# An antibody Fv against a Lachnoclostridium acyl-CoA thioester hydrolase

The target is an acyl-CoA thioester hydrolase from Lachnoclostridium.

Target sequence: MKMEPYVRVTQYHETDQMGIINHINYIKWLEEARVDFLEKLGYGYEKSVEQGIDFAVLGISCRYLKMTRFRETVKIYVTGKVLKPMRMTLAYQVVGEDGSLRFTAESEHCYYSSAKGLPVALNKELPELYALMESCMEAEDGNS

Starting Fv, numbered sequentially along each chain: VH: DVQLQESGPSLVKPSQTLSLTCSVTGDSVGSKDWSWIRKFPGNRLEYMGYVPPLRNPYYNPSLKSRISITRDTSKNQYYLDLNSVTTEDTATYYCANVSLGYWGQGTLVTVSA VL: DIVLTQSPATLSVTPGNSVSLSCRASQSVIEVFHWYQQKSHESPRLLIKAASTRVSGIPSRFSGSGSGTDFTLSINSVETEDFGMYFCQQDFRTPLTFGGGTKLEIK

However plausible, the structures and binding effects described here are computed predictions, not measurements.

## The contacts with target Y77, V7 and E97

The first variant combines VH R55→H in CDR-H2 with VL V32→P in CDR-L1. Its predicted interaction loses much strength against the template, meaning the best design so far, here the starting Fv. In the template, VH R55 lies against target Y77, and VL V32 against target V7 and T73. The variant cannot be placed reliably, so its contacts are unknown. Histidine has less reach than arginine and proline constrains the backbone, so either could be responsible. Neither edit is kept.

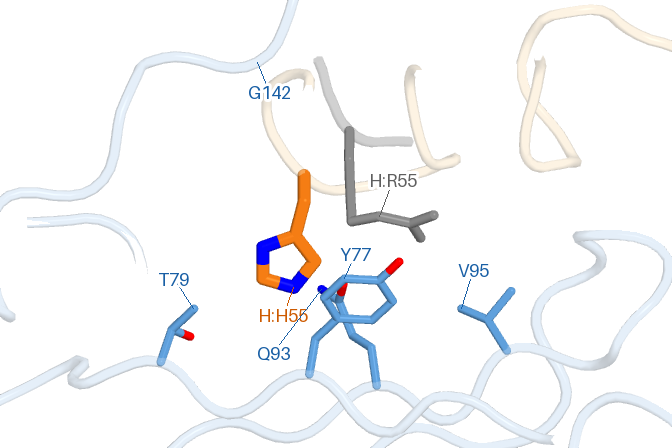
VH R55→H, with the old side chain in gray, the new one in orange, and target residues including Y77, Q93 and V95 in blue. These views use one predicted model apiece and draw its polar contacts as dashes; a bond that most other predictions lack is treated as absent in the text.

The next variant pairs VH S99→F in CDR-H3 with VL E31→S in CDR-L1, and modelling indicates a far weaker interface. In the template, VH S99 rests on target E97 and hydrogen-bonds to the backbone of target E97 and D98, while VL E31 forms a salt bridge with target R71. Again no trustworthy bound arrangement emerges. Phenylalanine may crowd the target loop, and serine lacks the charge to pair with arginine, but the effects cannot be separated. Both edits are dropped.

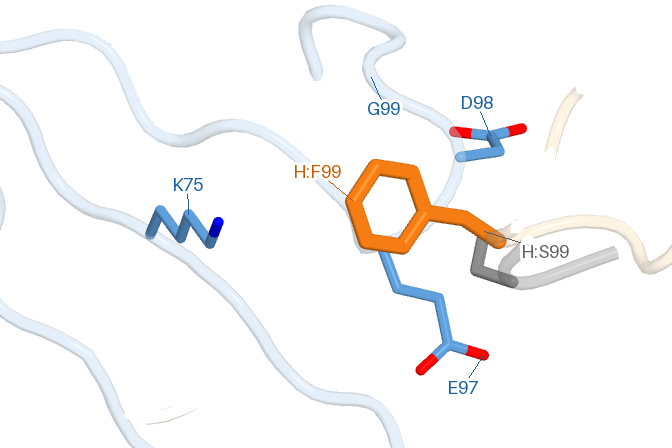
VH S99→F, overlaid on the template's pose, with target K75, E97, D98 and G99.

For VH R55→M alone, predicted binding is greatly weakened relative to the template. The position of the Fv is uncertain, so nothing shows whether methionine still meets target Y77. This time the loss belongs to a single edit, which suggests that a long, flexible side chain is not enough to replace arginine. The template stands.

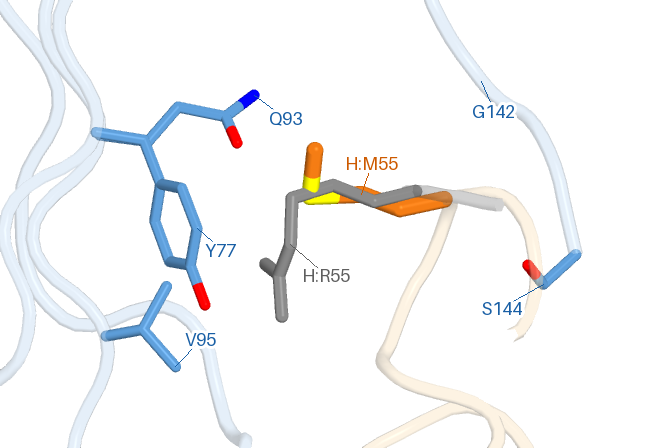
VH R55→M, overlaid on the template's pose, near target Y77, Q93 and V95.

## Target K75 and the loop from E97 to L101

Together, VH L54→F in CDR-H2 and VL L96→Y in CDR-L3 are expected to improve binding. VH F54 sits against target L101 as leucine does, but offers a broader nonpolar face. VL L96 has no lasting contact with the target, whereas tyrosine hydrogen-bonds to target K75, its hydroxyl being a suitable acceptor for a lysine. Elsewhere, VH K32 gains a salt bridge with target D98, and VL D91 loses its bridge with target K75. Either ring, or both, may supply the benefit. Both edits enter the template.

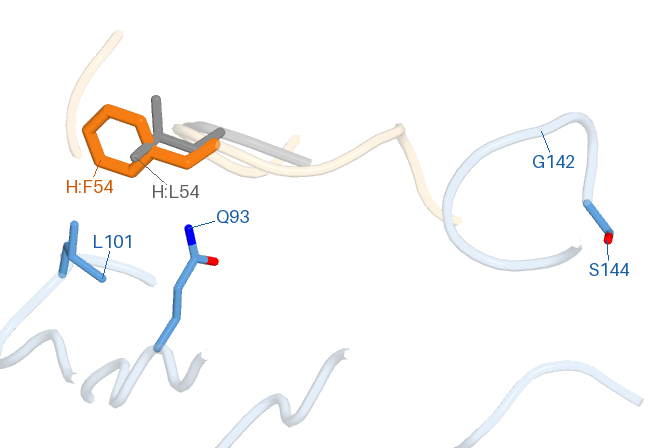
VH L54→F beside target Q93 and L101.

Following VH S99→G, the modelled complex is more stable. In the current template, serine rests on target E97 and hydrogen-bonds to its backbone, while glycine only grazes that residue. The local contacts therefore do not explain the gain. The salt bridge between VL D91 and target K75 returns, however, so removing the side chain may let the whole Fv settle more comfortably. VH G99 is carried forward.

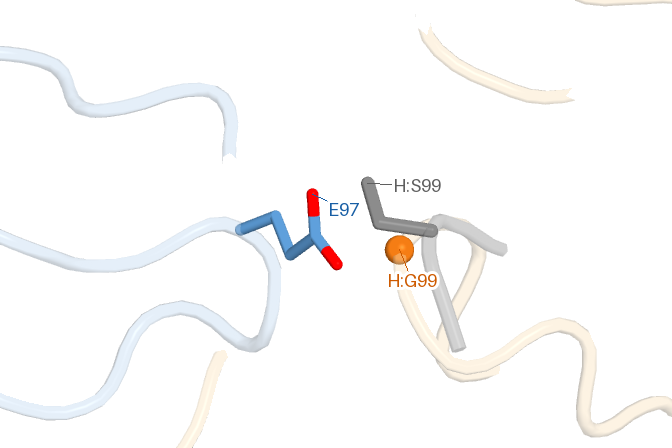
VH S99→G beside target E97.

## CDR-H2 and CDR-L3 on the target strands

With VH R55→M on this updated template, the computed association is strongly disfavored. Arginine both lies against target Y77 and hydrogen-bonds to it, and methionine preserves only the packing. VH K32 loses its salt bridge with target D98, and VL D91 loses its salt bridge and backbone hydrogen bond to target K75. New contacts from VH K32 to target S100, and from VH Y58 to target K2 and M3, do not compensate. The polar tip of arginine may help set the angle of the entire Fv, and VH R55 stays.

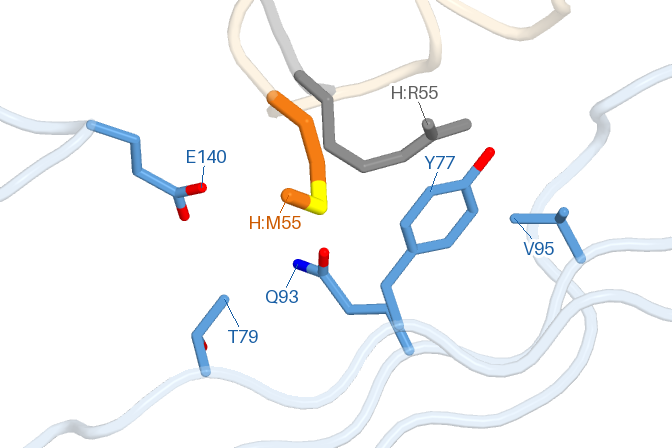
VH R55→M among target Y77, T79, Q93 and V95.

The VL F92→T variant is predicted to lose a great deal of strength against the template. In CDR-L3, phenylalanine covers target V7, a nonpolar strand residue that the short, partly polar threonine scarcely reaches. VH K32 also comes near the like charge of target K66. Lost hydrophobic burial is the simplest interpretation, and the edit is discarded.

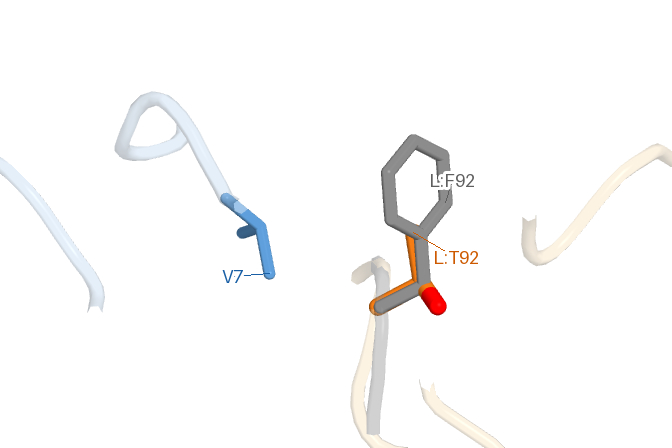
VL F92→T beside target V7.

According to the model, VH R55→M combined with VH V98→T severely weakens the interface. Methionine here makes no persistent target contact in place of arginine's hold on target Y77. VH position 98, in CDR-H3, makes none as either valine or threonine. VH D33 gains a salt bridge with target K75 as VL D91 loses its bonds to that lysine, and VH F54 picks up target Y77 and Q93. The loss resembles that from VH R55→M alone, so it says little about threonine. Neither edit is retained.

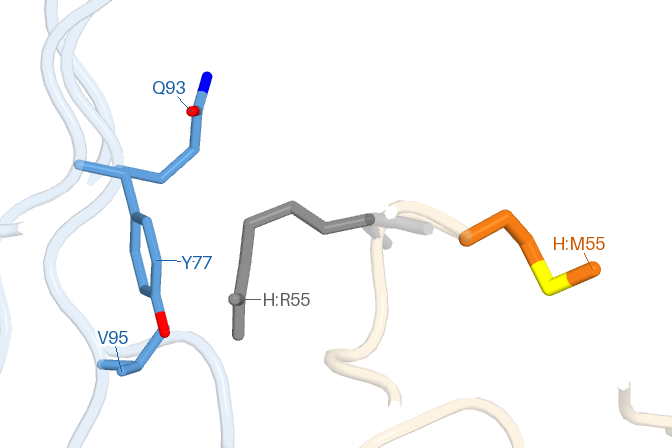
VH R55→M in the variant that also carries VH V98→T, with target Y77, Q93 and V95.

For VH N56→S, predicted binding is essentially unchanged. Neither asparagine nor serine engages the target steadily from this CDR-H2 position, so exchanging one small polar side chain for another plausibly matters little. The template keeps VH N56.

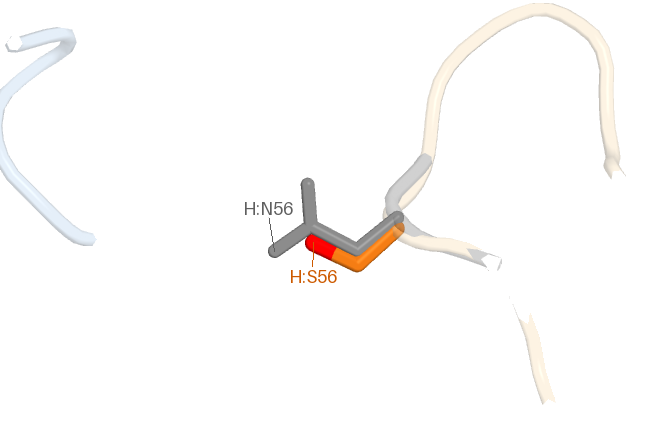
VH N56→S, with no target residue near enough to be drawn.

## Side-chain size near target L101, K75 and E97

The combination of VH F54→I and VL Y96→L is expected to weaken binding. Isoleucine gives up the phenylalanine's contact with target L101 and merely brushes target Q93. Leucine, the starting residue at VL 96, cannot make tyrosine's hydrogen bond to target K75, and the backbone bond from VL D91 to that lysine also disappears. VL E31 gains contact with target V9. The result supports the aromatic pair without showing which member matters more, and both rings stay.

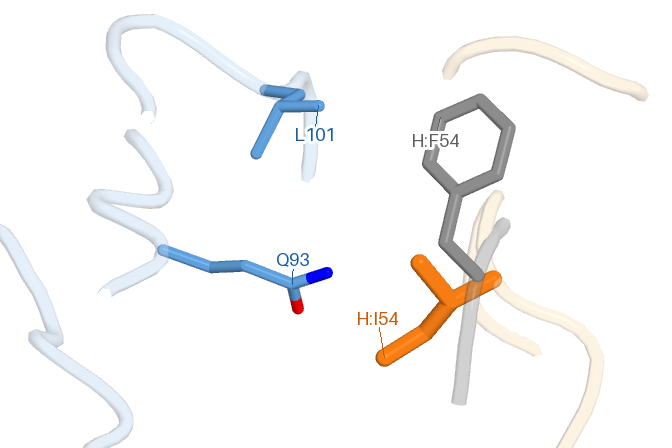
VH F54→I beside target Q93 and L101.

After VH G99→I, the computed complex is less stable. Isoleucine presses against target E97, which glycine hardly meets, but the salt bridges from VH K32 to target D98 and from VL D91 to target K75 are lost. A branched nonpolar group beside this acidic loop may prop the partners apart, so that added local contact costs better interactions elsewhere. Glycine remains.

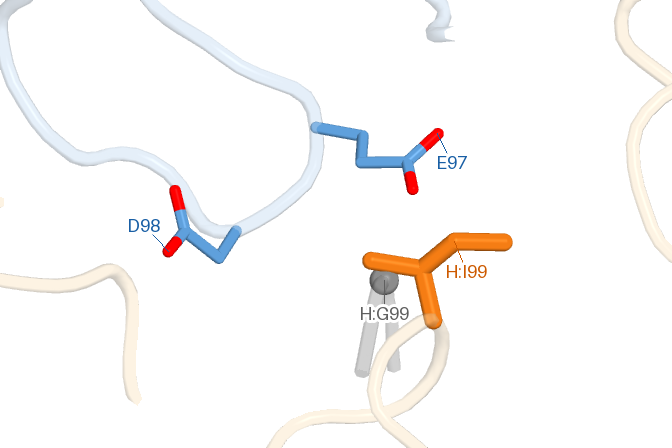
VH G99→I beside target E97 and D98.

## From target Y77 and K75 to the N-terminal segment

For the Fv carrying VH R55→M and VL F92→Y, predicted association is far less favorable than for the template. Methionine stays against target Y77 without the hydrogen bond, while tyrosine covers target V7 as phenylalanine does. VL D91 loses its salt bridge with target K75, and VL R93 its contact with target E4. VH R55→M could account for the whole loss, leaving the merit of tyrosine unresolved. Both edits are set aside.

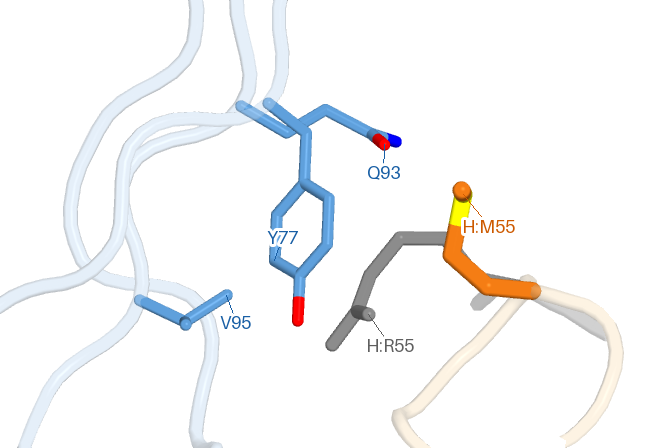
VH R55→M in the variant that also carries VL F92→Y, with target Y77, Q93 and V95.

The modelled interaction of the VL D91→E variant loses strength against the template. Aspartate in CDR-L3 holds target K75 through a salt bridge and a backbone hydrogen bond, whereas glutamate makes only glancing contact. VL R93 also comes away from target E4. Since the charge is the same, the extra methylene probably spoils the geometry around the lysine. Aspartate is kept.

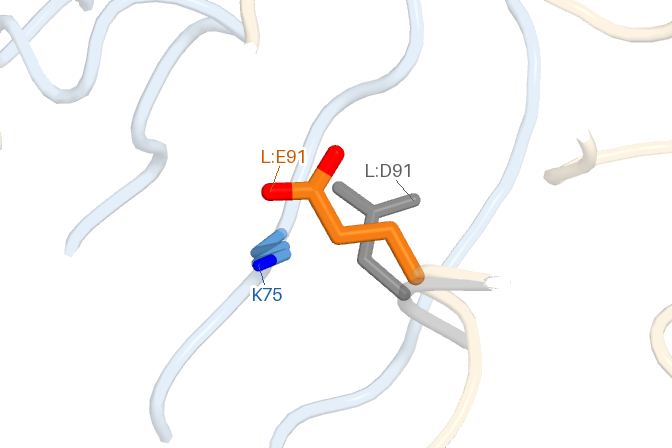
VL D91→E beside target K75.

Modelling indicates that VH R55→M together with VH N56→S weakens the interface. Methionine again touches target Y77 without hydrogen-bonding to it. Serine, unlike the template's asparagine, bonds to target K2 through both backbone and side chain. VH F54 adds contacts with target Y77 and Q93, and VH K32 with target S100, but VH P53 leaves target G99 and VL D91 loses its bonds to target K75. The loss is milder than with VH R55→M alone, so serine may partly compensate in a shifted arrangement. Neither edit is adopted.

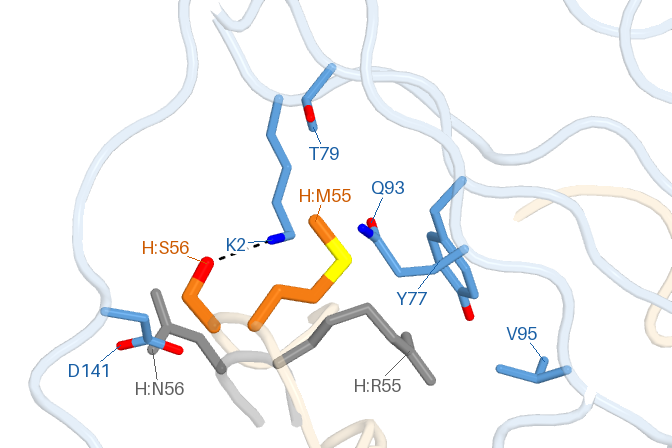
VH R55→M and VH N56→S, with target residues including K2, Y77 and Q93.

## The interface as a whole

The best design carries VH L54→F, VH S99→G and VL L96→Y. It is predicted to bind far better than the starting Fv, and its interface is modelled with confidence.

Final Fv: VH: DVQLQESGPSLVKPSQTLSLTCSVTGDSVGSKDWSWIRKFPGNRLEYMGYVPPFRNPYYNPSLKSRISITRDTSKNQYYLDLNSVTTEDTATYYCANVGLGYWGQGTLVTVSA VL: DIVLTQSPATLSVTPGNSVSLSCRASQSVIEVFHWYQQKSHESPRLLIKAASTRVSGIPSRFSGSGSGTDFTLSINSVETEDFGMYFCQQDFRTPYTFGGGTKLEIK

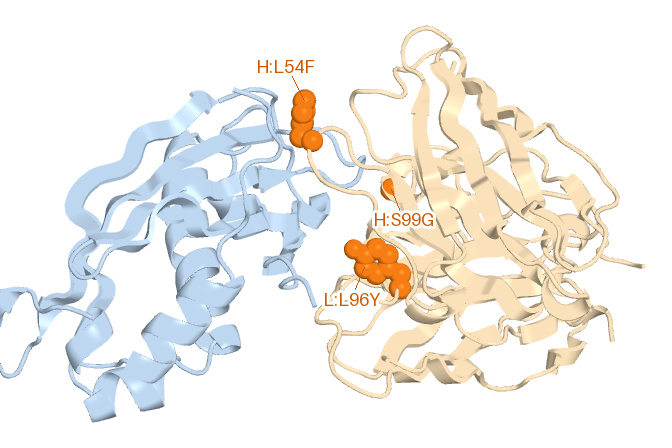
The whole final complex, with the target in pale blue, the Fv in pale orange, and side chains that differ from the start as orange spheres.

On the target's strands, the predictions favor well-placed polar groups beside nonpolar cover. Target Y77 is best served by arginine at VH 55, which supplies both packing and a hydrogen bond. Target K75 suits a short acid at VL 91, and target V7 a large nonpolar side chain such as phenylalanine at VL 92. Tyrosine at VL 96, bonded to target K75, and phenylalanine at VH 54, against target L101, are favored as a pair.

Beside the target's acidic loop, the predictions favor glycine at VH 99, with VH K32 and VL K49 pairing with target D98 and E97 respectively. Those salt bridges, like the one from VL E31 to target R71, appear in the final model but are not tested in isolation. The edits to avoid are methionine at VH 55, bulk at VH 99, a longer acid at VL 91 and a small polar residue at VL 92. Keeping a charge or adding a contact is not enough for predicted binding when the surrounding interactions give way.